# Mutational analysis of a minibinder against a Flavobacteriaceae response regulator

The target was a response regulator from Flavobacteriaceae.

Target sequence: MTDKILVIDDDPIIRKLTQRLLKIAEFSDESQVFTNGFDALVYLKQEHHSDVRFVIFLDINMPKMNGWEFLEQLEKENFDYNMSIFLITSSVDQNDHFRAKVNTAVRDIITKPFTLKKLKSLKSII

Starting minibinder sequence: MSEEERARDFEELVEFIVELFKEERRNSGGDERAVERKYRTLYRFAEAEGLAPYFLRFIKEVEAR

A model of the two together, with the target as the first chain:
């Protein structure tokens, strides 16, 4: 089983921070970064393999295709991929947390900024 | 995790966020609003990690040059 780590966020500082945290936490030395959901979907289709698990850190608040629209597209295209998705938000909005809890592809929803300690804790629920 | 490993992670992270700010400041092309926004993002991250005093000290040192 090969883990492919995706960081999907339109903020370059957040992308760079997240990649560094993943490395320090020994979560992954390699991760793929995307500025929007559309490019990430193309990558998922190209890299899908029976031996692959995708671990996705997905910003909800993105231009073009936000995180909710990304999740809807995954469901609409009926992707039967092995995926663990962590939603990243700037808000503690109860509606966002409820939506995340009812989505079976979503493992957790995390309020920015998330820390090294939080990232290390996520390793057990991939 | 040993205390030495935590100290190493901490030091590595402080160095990284300072260097990231310096790089992003250069990339802002003199746009003060962009610099301010990038500073706030990194400060909030540093604060959440318990690194705010170190981040502020290093930024102050950078600006003194």
């Amino acid at each position: 089983m090969t883990d492919k780590i995706l960081v999907i966020d339109d903020d370059p500082i957040i992308r760079k921070l997240t990649q560094r945290l993943l490395k320090i936490a020994e979560f992954s030395d390699e991760s793929q970064v995307f500025t929007n959901g559309f490019d990430a979907l193309v990558y998922l289709k190209q890299e899908h393999h029976s031996d692959v698990r995708f671990v996705i850190f997905l910003d909800i608040n993105m231009p073009k295709m936000n995180g909710w629209e990304f999740l809807e597209q995954l469901e609409k295209e009926n992707f039967d991929y092995n995926m663990s998705i962590f939603l990243i938000t700037s808000s503690v909005d109860q509606n966002d947390h409820f939506r995340a809890k009812v989505n079976t592809a979503v493992r957790d929803i995390i309020t920015k900024p998330f820390t090294l300690k939080k990232l290390k804790s996520l390793k057990s629920i991939i | 995790m040993s205390e030495e490993e935590r100290a190493r992670d901490f030091e590595e992270l402080v160095e990284f966020i300072v260097e990231l700010f310096k790089e992003e400041r250069r990339n802002s092309g003199g746009d003060e609003r962009a610099v301010e926004r990038k500073y706030r993002t990194l400060y909030r991250f540093a604060e959440a990690e318990g690194l705010a005093p170190y981040f502020l000290r290093f930024i102050k040192e950078v600006e003194a040059r």

All structures and binding effects described here were predicted by computation, and none was measured.

## Design 1: Leu13→Met, Leu20→Ala and Leu42→Arg

The mutations Leu13→Met, Leu20→Ala and Leu42→Arg gave a large predicted loss against the starting binder, which was the initial reference. In binder helix 1, Leu13 had packed against target Leu21 and Ile24, and Leu20 against target Lys16 and Leu17. Leu42, in binder helix 2, had met target Ile13 and Leu17.

The variant could not be placed on the target with confidence, so its contacts were unknown. Shortening one leucine and replacing another with a charged residue probably weakened the hydrophobic interface, although no single mutation could be blamed.

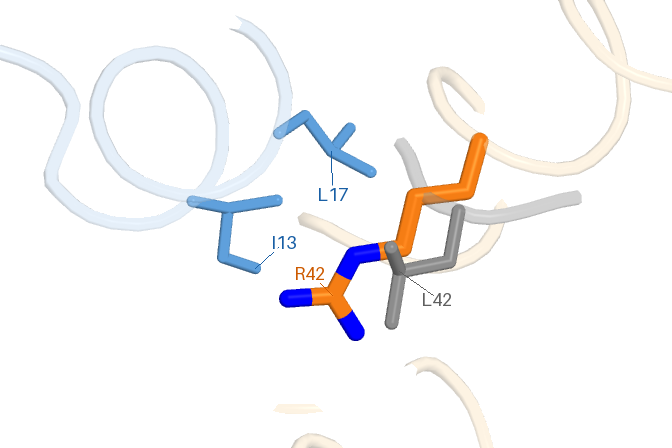
Leu42→Arg overlaid on the reference pose near target Ile13 and Leu17, with the old side chain gray, the new one orange and target residues blue. Each close-up shows one of several predicted models, with close polar atoms joined by dashes; the description keeps to bonds found in a majority of the models.

## Design 2: Glu24→Lys, Arg44→Met and Phe45→Glu

With Glu24→Lys, Arg44→Met and Phe45→Glu, the binder came out far behind in the prediction. Glu24 in helix 1 had formed a salt bridge with target Lys16 and rested against target Ile13. In helix 2, Phe45 had covered target Leu17 and Leu21, while Arg44 only grazed target Pro113.

No reliable complex emerged. Lysine at position 24 would face a like charge, and glutamate at position 45 would put a carboxylate against two leucines. Either could have contributed to the loss.

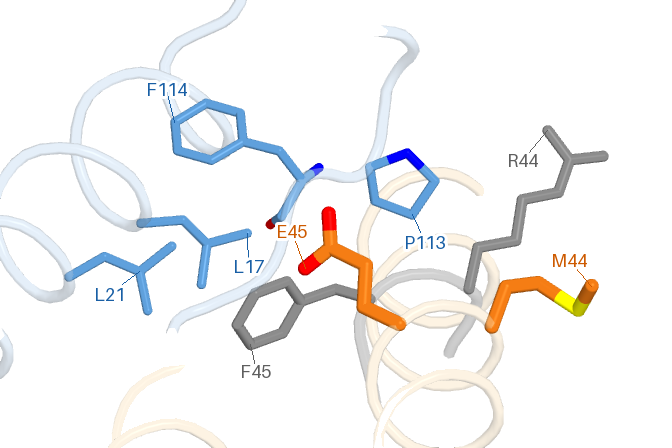
Phe45→Glu and Arg44→Met overlaid on the reference pose, with target Leu17, Leu21, Pro113 and Phe114.

## Design 3: Ile17→Phe and Glu23→Gln

A large predicted loss followed Ile17→Phe and Glu23→Gln, both in helix 1. Binder Ile17 had made only marginal contact with target Leu17, and binder Glu23 had paired with target Lys16.

The binding mode became uncertain. Glutamine lacks the charge needed for that salt bridge, and a phenyl ring may have been too bulky for position 17, but the two effects were not separated.

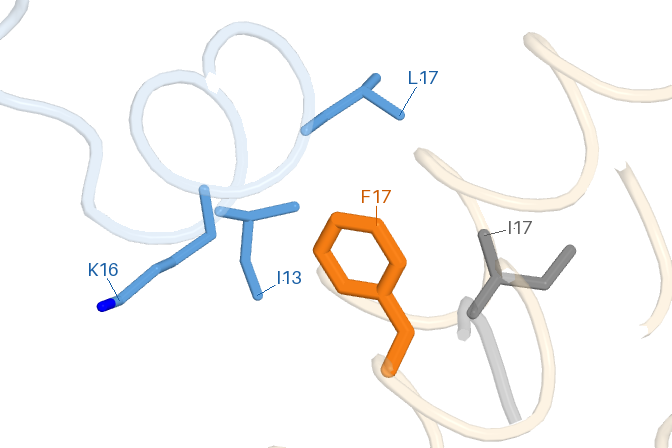
Ile17→Phe with target Ile13, Lys16 and Leu17.

## Design 4: Ala48→Ser and Glu49→Asp

The helix 2 mutations Ala48→Ser and Glu49→Asp left the design far behind the reference in the prediction. Both positions had faced a target loop. Binder Ala48 lay against target Pro113, while binder Glu49 contacted target Thr115 and hydrogen-bonded to the backbone of target Leu116.

There was no dependable model of the new contacts. Serine adds a hydroxyl at a nonpolar contact, and aspartate shortens the reach of the carboxylate by one methylene. Together they may have disturbed the fit to the loop, which did not show that either was harmful alone.

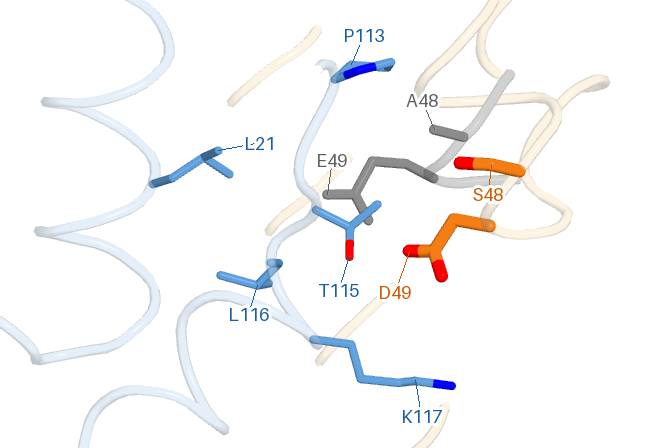
Glu49→Asp and Ala48→Ser overlaid on the reference pose near target Pro113, Thr115 and Leu116.

## Design 5: Leu13→Arg, Arg44→Gln and Ala48→Gln

Combining Leu13→Arg, Arg44→Gln and Ala48→Gln produced a large predicted loss. Binder Leu13 had occupied the hydrophobic surface of target Leu21 and Ile24. Binder Ala48 and, more loosely, Arg44 had bordered target Pro113.

The variant had no well-defined placement. The cost of burying an arginine among aliphatic side chains was a plausible cause, though the larger glutamine at position 48 might also have crowded the target loop.

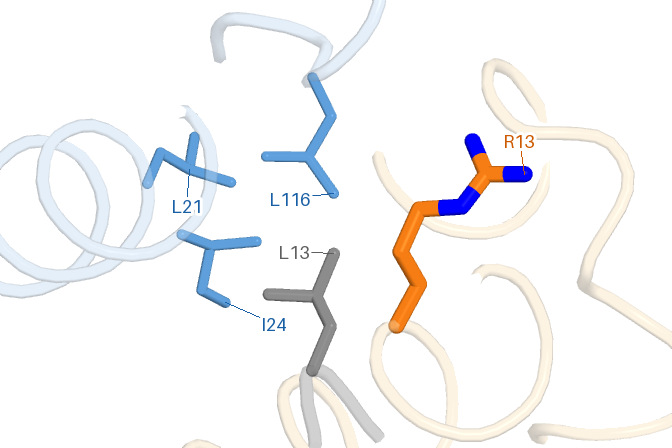
Leu13→Arg with target Leu21, Ile24 and Leu116.

## Design 6: Glu12→Trp and Phe45→Trp

The design carrying Glu12→Trp and Phe45→Trp fell far behind in the prediction. Glu12 in binder helix 1 had lain along target Arg20 and Ile24, forming a salt bridge with the arginine. Binder Phe45 had engaged target Leu17 and Leu21.

Neither tryptophan could be located reliably at the interface. The first removed a complementary charge, and the second may have exceeded the space available for an aromatic ring.

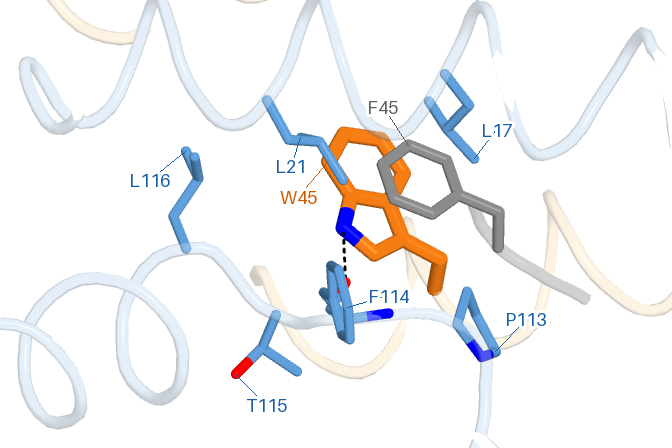
Phe45→Trp with target Leu17, Leu21 and Pro113 through Leu116.

## Design 7: Met1→Ala, Asp9→Ile and Phe16→Gln

Met1→Ala, Asp9→Ile and Phe16→Gln together caused a large predicted loss. The binder's terminal Met1 had touched target Lys120. In helix 1, Asp9 had formed a salt bridge with that lysine and contacted target Ile24 and Leu116, while Phe16 had spanned target Lys16, Leu17 and Arg20.

The resulting complex was too uncertain to interpret. Giving up both an ion pair and a broad aromatic surface probably weakened the hold of helix 1. The starting binder remained the reference.

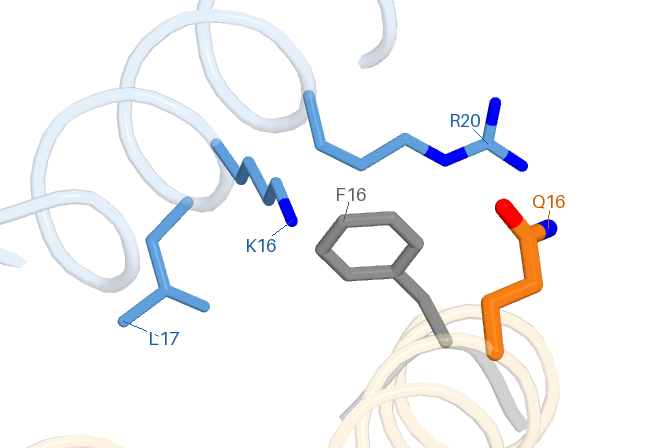
Phe16→Gln overlaid on the reference pose, with target Lys16, Leu17 and Arg20.

## Design 8: Phe45→Tyr and Glu49→Gln

With Phe45→Tyr and Glu49→Gln, the binder came out ahead in the prediction and became the reference. Tyr45 kept the contacts with target Leu17 and Leu21 and added target Ile14 and Pro113. Gln49 retained the contact with target Thr115 and the hydrogen bond to the Leu116 backbone, and made another to the backbone of target Phe114. Elsewhere, binder Ile17 now packed against target Leu17, and binder Leu20 against target Ile13.

Unlike a carboxylate, an amide can donate as well as accept hydrogen bonds, which suits exposed loop backbone. The gain may have reflected this, the broader packing, or both.

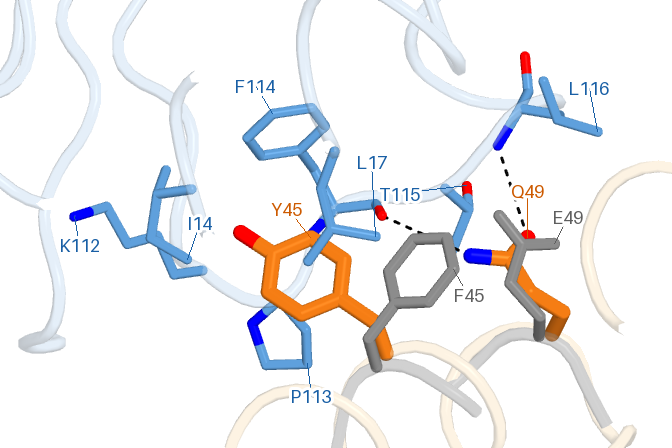
Phe45→Tyr and Glu49→Gln with target Ile14, Leu17 and Lys112 through Leu116.

## Design 9: Met1→Ser and Val35→Ile

Met1→Ser and Val35→Ile yielded a predicted gain, and both were carried forward. Binder Met1 had only brushed target Lys120 in the reference, and Ser1 made no persistent contact. Position 35, in helix 2, made none before or after mutation.

Binder Arg44 gained a hydrogen bond to the backbone of target Lys112, while binder Glu5 came near the like-charged target Glu26. Contacts at the mutated sites did not explain the gain, which may have been indirect.

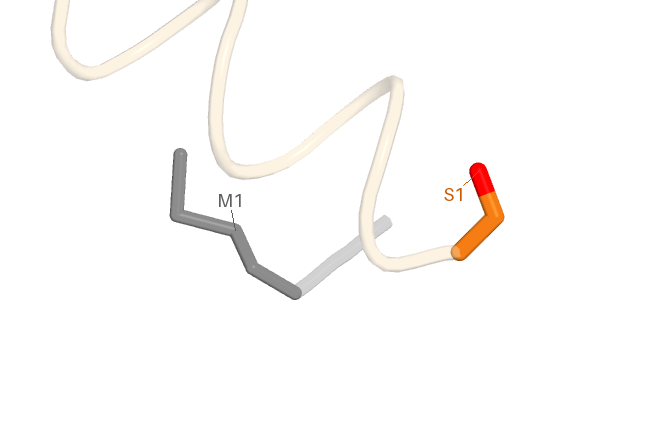
Met1→Ser with the previous binder overlaid on the new pose and no target residue close enough to be drawn.

## Design 10: Leu42→Phe and Tyr45→Ile

The pair Leu42→Phe and Tyr45→Ile came out behind the reference in the prediction. Phe42 kept target Ile13 but lost Leu17. Ile45 reached only target Leu17, giving up Ile14, Leu21 and Pro113. Binder Leu20 also lost target Leu17, binder Lys38 lost target Ile13, and the salt bridge from binder Glu24 to target Lys16 disappeared.

Hydrophobicity alone therefore seemed insufficient. A short, branched side chain apparently could not bridge the target helix and loop as the ring had, and an aromatic residue at position 42 did not compensate.

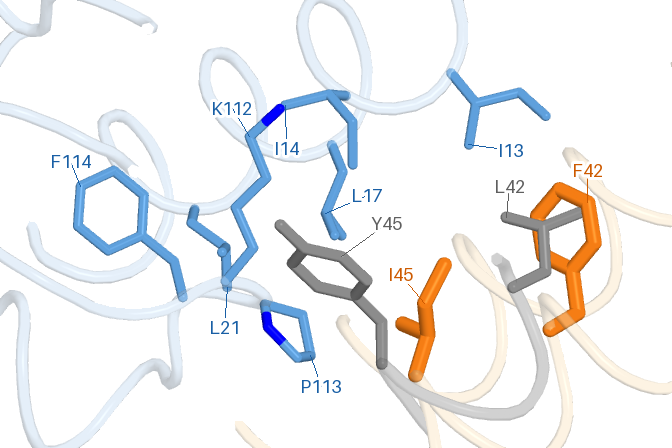
Tyr45→Ile and Leu42→Phe near target Ile13, Ile14, Leu17, Leu21 and Pro113.

## Design 11: Glu12→Ala and Leu42→Gly

For Glu12→Ala and Leu42→Gly, the prediction was a large loss. Binder Glu12 had supplied a salt bridge to target Arg20 and contact with Ile24, and binder Leu42 had covered target Ile13 and Leu17.

No trustworthy binding geometry was obtained. Both truncations removed interacting atoms, and glycine may also have destabilized helix 2 by making its backbone more flexible.

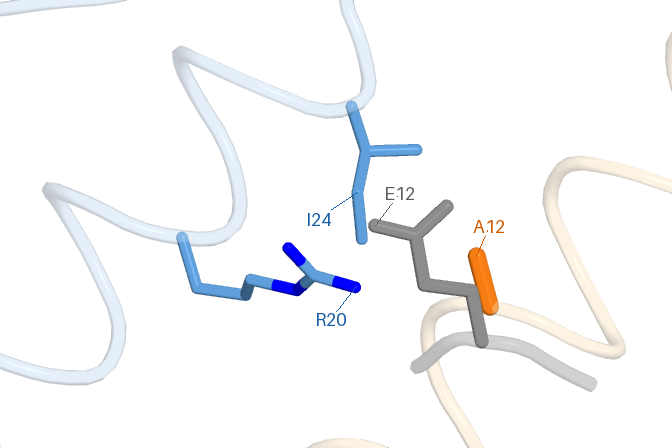
Glu12→Ala with target Arg20 and Ile24.

## Design 12: Phe16→Leu, Glu24→Arg and Tyr45→Lys

Introducing Phe16→Leu, Glu24→Arg and Tyr45→Lys put the binder far behind in the prediction. Binder Phe16 had lain across target Lys16, Leu17 and Arg20, and binder Glu24 had paired with the same lysine. Binder Tyr45 had sat among target Ile14, Leu17, Leu21 and Pro113.

The new contacts could not be assigned. As in design 2, a charge reversal at position 24 accompanied a charged residue at position 45, suggesting repulsion and unfavorable burial. The smaller side chain at position 16 may have added to the loss.

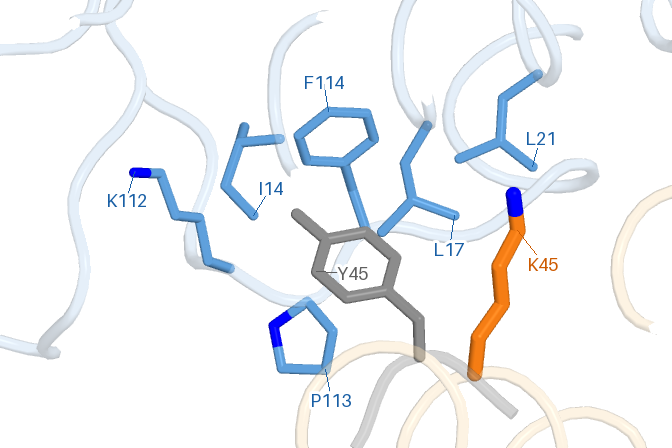
Tyr45→Lys overlaid on the reference pose near target Ile14, Leu17, Leu21 and Pro113.

## Design 13: Glu5→Gln, Val14→Leu and Gln49→Asp

A predicted gain followed Glu5→Gln, Val14→Leu and Gln49→Asp, making this design the reference. In helix 1, Gln5 removed the like-charge pairing with target Glu26 and formed no stable contact, while position 14 stayed out of the interface. Asp49 packed against target Thr115 and Leu116 and kept the hydrogen bond to the Leu116 backbone, but not that to Phe114. Binder Leu20 lost its contact with target Leu17.

Relief of repulsion or better packing within the binder could have contributed. Aspartate at position 49 had also been part of the predicted loss in design 4, suggesting that Ala48→Ser or the different sequence background mattered there.

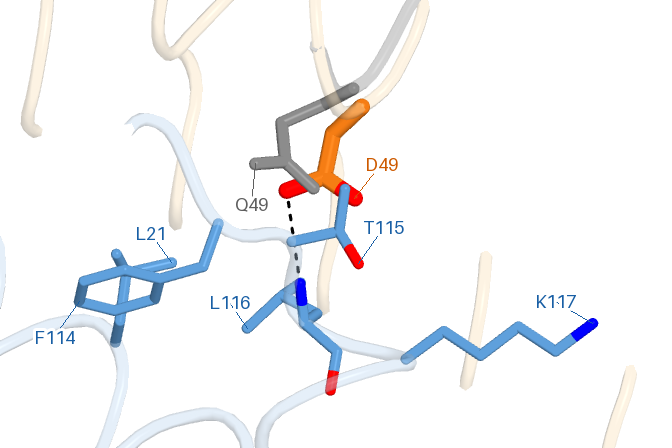
Gln49→Asp with target Leu21 and Phe114 through Lys117.

## Design 14: Glu3→Pro and Arg65→Gln

Glu3→Pro and Arg65→Gln left the prediction essentially unchanged and were not retained. Position 3, at the start of binder helix 1, and position 65, at the C terminus, had no lasting target contact in either form. Proline is often tolerated in the first turn of a helix, which may explain the absence of a penalty.

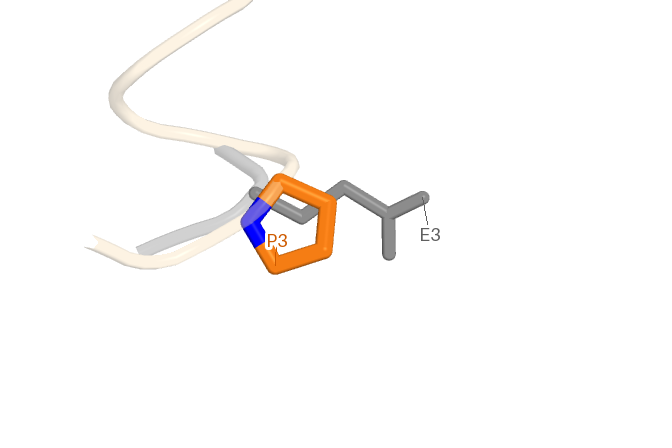
Glu3→Pro, with no target residue close enough to be drawn.

## Design 15: Leu20→Gln and Thr41→Ile

The design with Leu20→Gln and Thr41→Ile came out about level in the prediction, so the reference was kept. Gln20 maintained contact with target Ile13 but lost Lys16. In helix 2, Ile41 packed against target Ile13 and Ile14, which threonine had only skimmed.

Binder Arg37 gained a salt bridge to target Asp11, whereas binder Ile17 lost its packing on target Leu17. Added contacts on helix 2 may have offset those lost on helix 1.

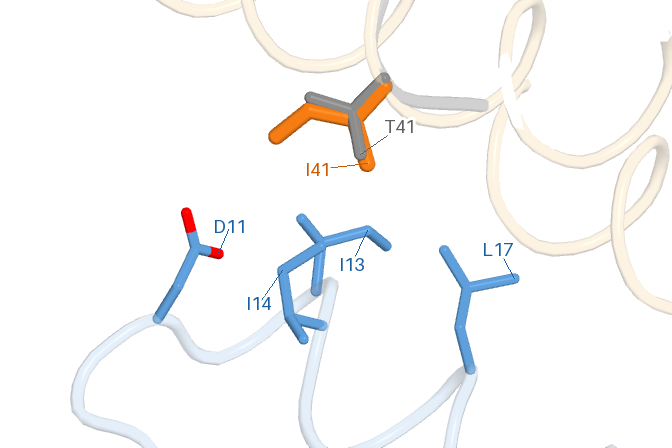
Thr41→Ile with target Asp11, Ile13, Ile14 and Leu17.

## Design 16: Ile17→Leu and Leu20→Trp

Ile17→Leu and Leu20→Trp resulted in a large predicted loss. The new leucine at binder position 17 scarcely reached target Leu17, and Trp20 met the same target residues as before, Ile13 and Lys16.

Contacts were also lost along helix 1, where binder Leu13, Phe16 and Glu24 no longer packed against target Leu116, Leu17 and Ile13, respectively. The bulky indole, the altered branching at position 17, or both may have shifted the helix on the target.

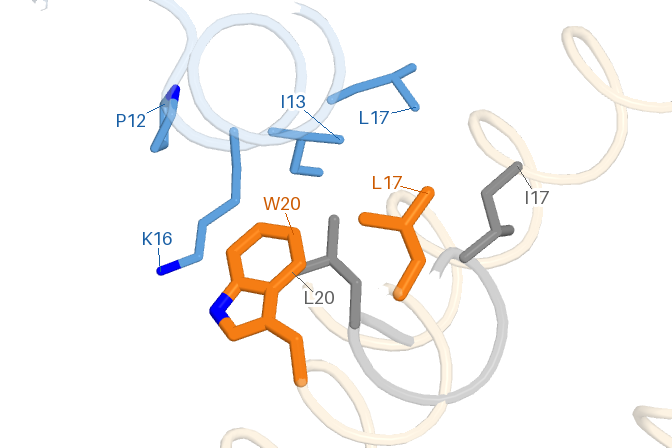
Leu20→Trp and Ile17→Leu with target Pro12, Ile13, Lys16 and Leu17.

## Design 17: Thr41→Ile and Tyr45→Phe

Neither a clear gain nor a clear loss was predicted for Thr41→Ile and Tyr45→Phe, and the reference stood. Ile41 made firmer contact with target Ile13, and binder Arg37 again paired with target Asp11. Phe45 preserved the tyrosine's contacts with target Ile14, Leu17, Leu21 and Pro113 and added Phe114.

The ring thus appeared more important than its hydroxyl in this background, although compensation by Ile41 could not be excluded.

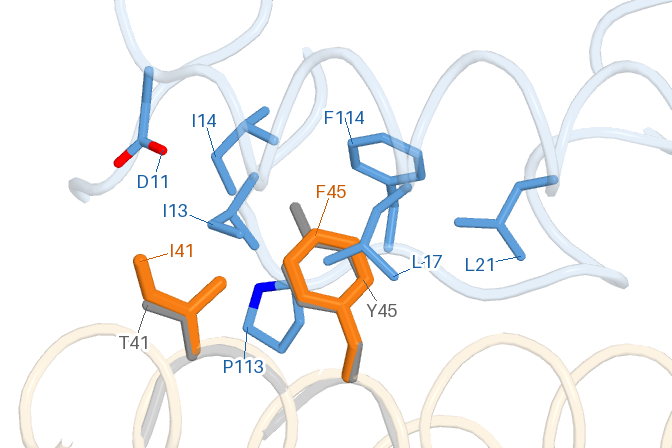
Tyr45→Phe and Thr41→Ile with target Asp11, Ile13, Ile14, Leu17, Leu21, Pro113 and Phe114.

## Design 18: Phe10→Asn, Leu20→Gln and Lys60→Ala

With Phe10→Asn, Leu20→Gln and Lys60→Ala, the design came out far behind in the prediction. Phe10 in binder helix 1 had packed against target Leu116, and Leu20 against target Ile13 and Lys16. Lys60, in binder helix 3, had no consistent target contact.

The variant lacked a credible bound arrangement. Because Leu20→Gln had been tolerated in design 15, albeit alongside Thr41→Ile, removal of the hydrophobic Phe10 seemed the likelier cause. An effect of Lys60→Ala on the fold remained possible.

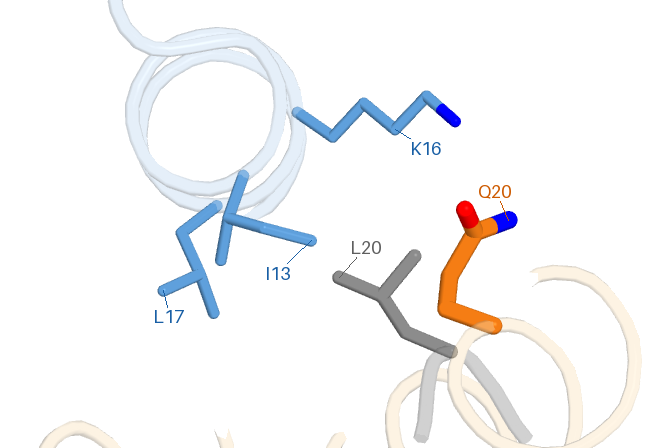
Leu20→Gln overlaid on the reference pose, with target Ile13, Lys16 and Leu17.

## Final design and predicted preferences of the target

Design 13 was the best overall, coming out far ahead of the starting binder in the prediction, with a confidently modelled interface. It differed from the start by Met1→Ser, Glu5→Gln, Val14→Leu, Val35→Ile, Phe45→Tyr and Glu49→Asp.

Final sequence: SSEEQRARDFEELLEFIVELFKEERRNSGGDERAIERKYRTLYRYAEADGLAPYFLRFIKEVEAR

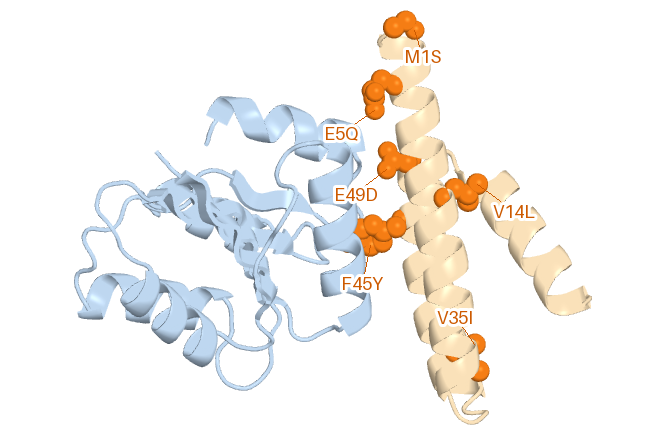
The final complex, with the target pale blue, the binder pale orange and side chains that differ from the start shown as orange spheres.

The predictions favored a closely fitted hydrophobic face over target Ile13, Ile14, Leu17, Leu21, Ile24 and Leu116. Binder Phe10, Leu13, Phe16, Ile17 and Leu20 supplied it from helix 1, and Leu42 and a tyrosine or phenylalanine at position 45 from helix 2. Around this face, the acidic binder residues Asp9, Glu12 and Glu24 paired with target Lys120, Arg20 and Lys16, respectively. At the target loop, the favored designs kept a small alanine at position 48 and a hydrogen-bond acceptor, glutamine or aspartate, at position 49, with binder Arg44 reaching the backbone of target Lys112 in the final model.

Because mutations were always combined, preferences at single positions remained inferences. Taken together, the predictions favored avoiding charges at binder positions 13, 42 and 45, a positive residue at 24, tryptophan at 12, 20 or 45, glycine at 42, and removal of the aromatic rings at 10, 16 and 45.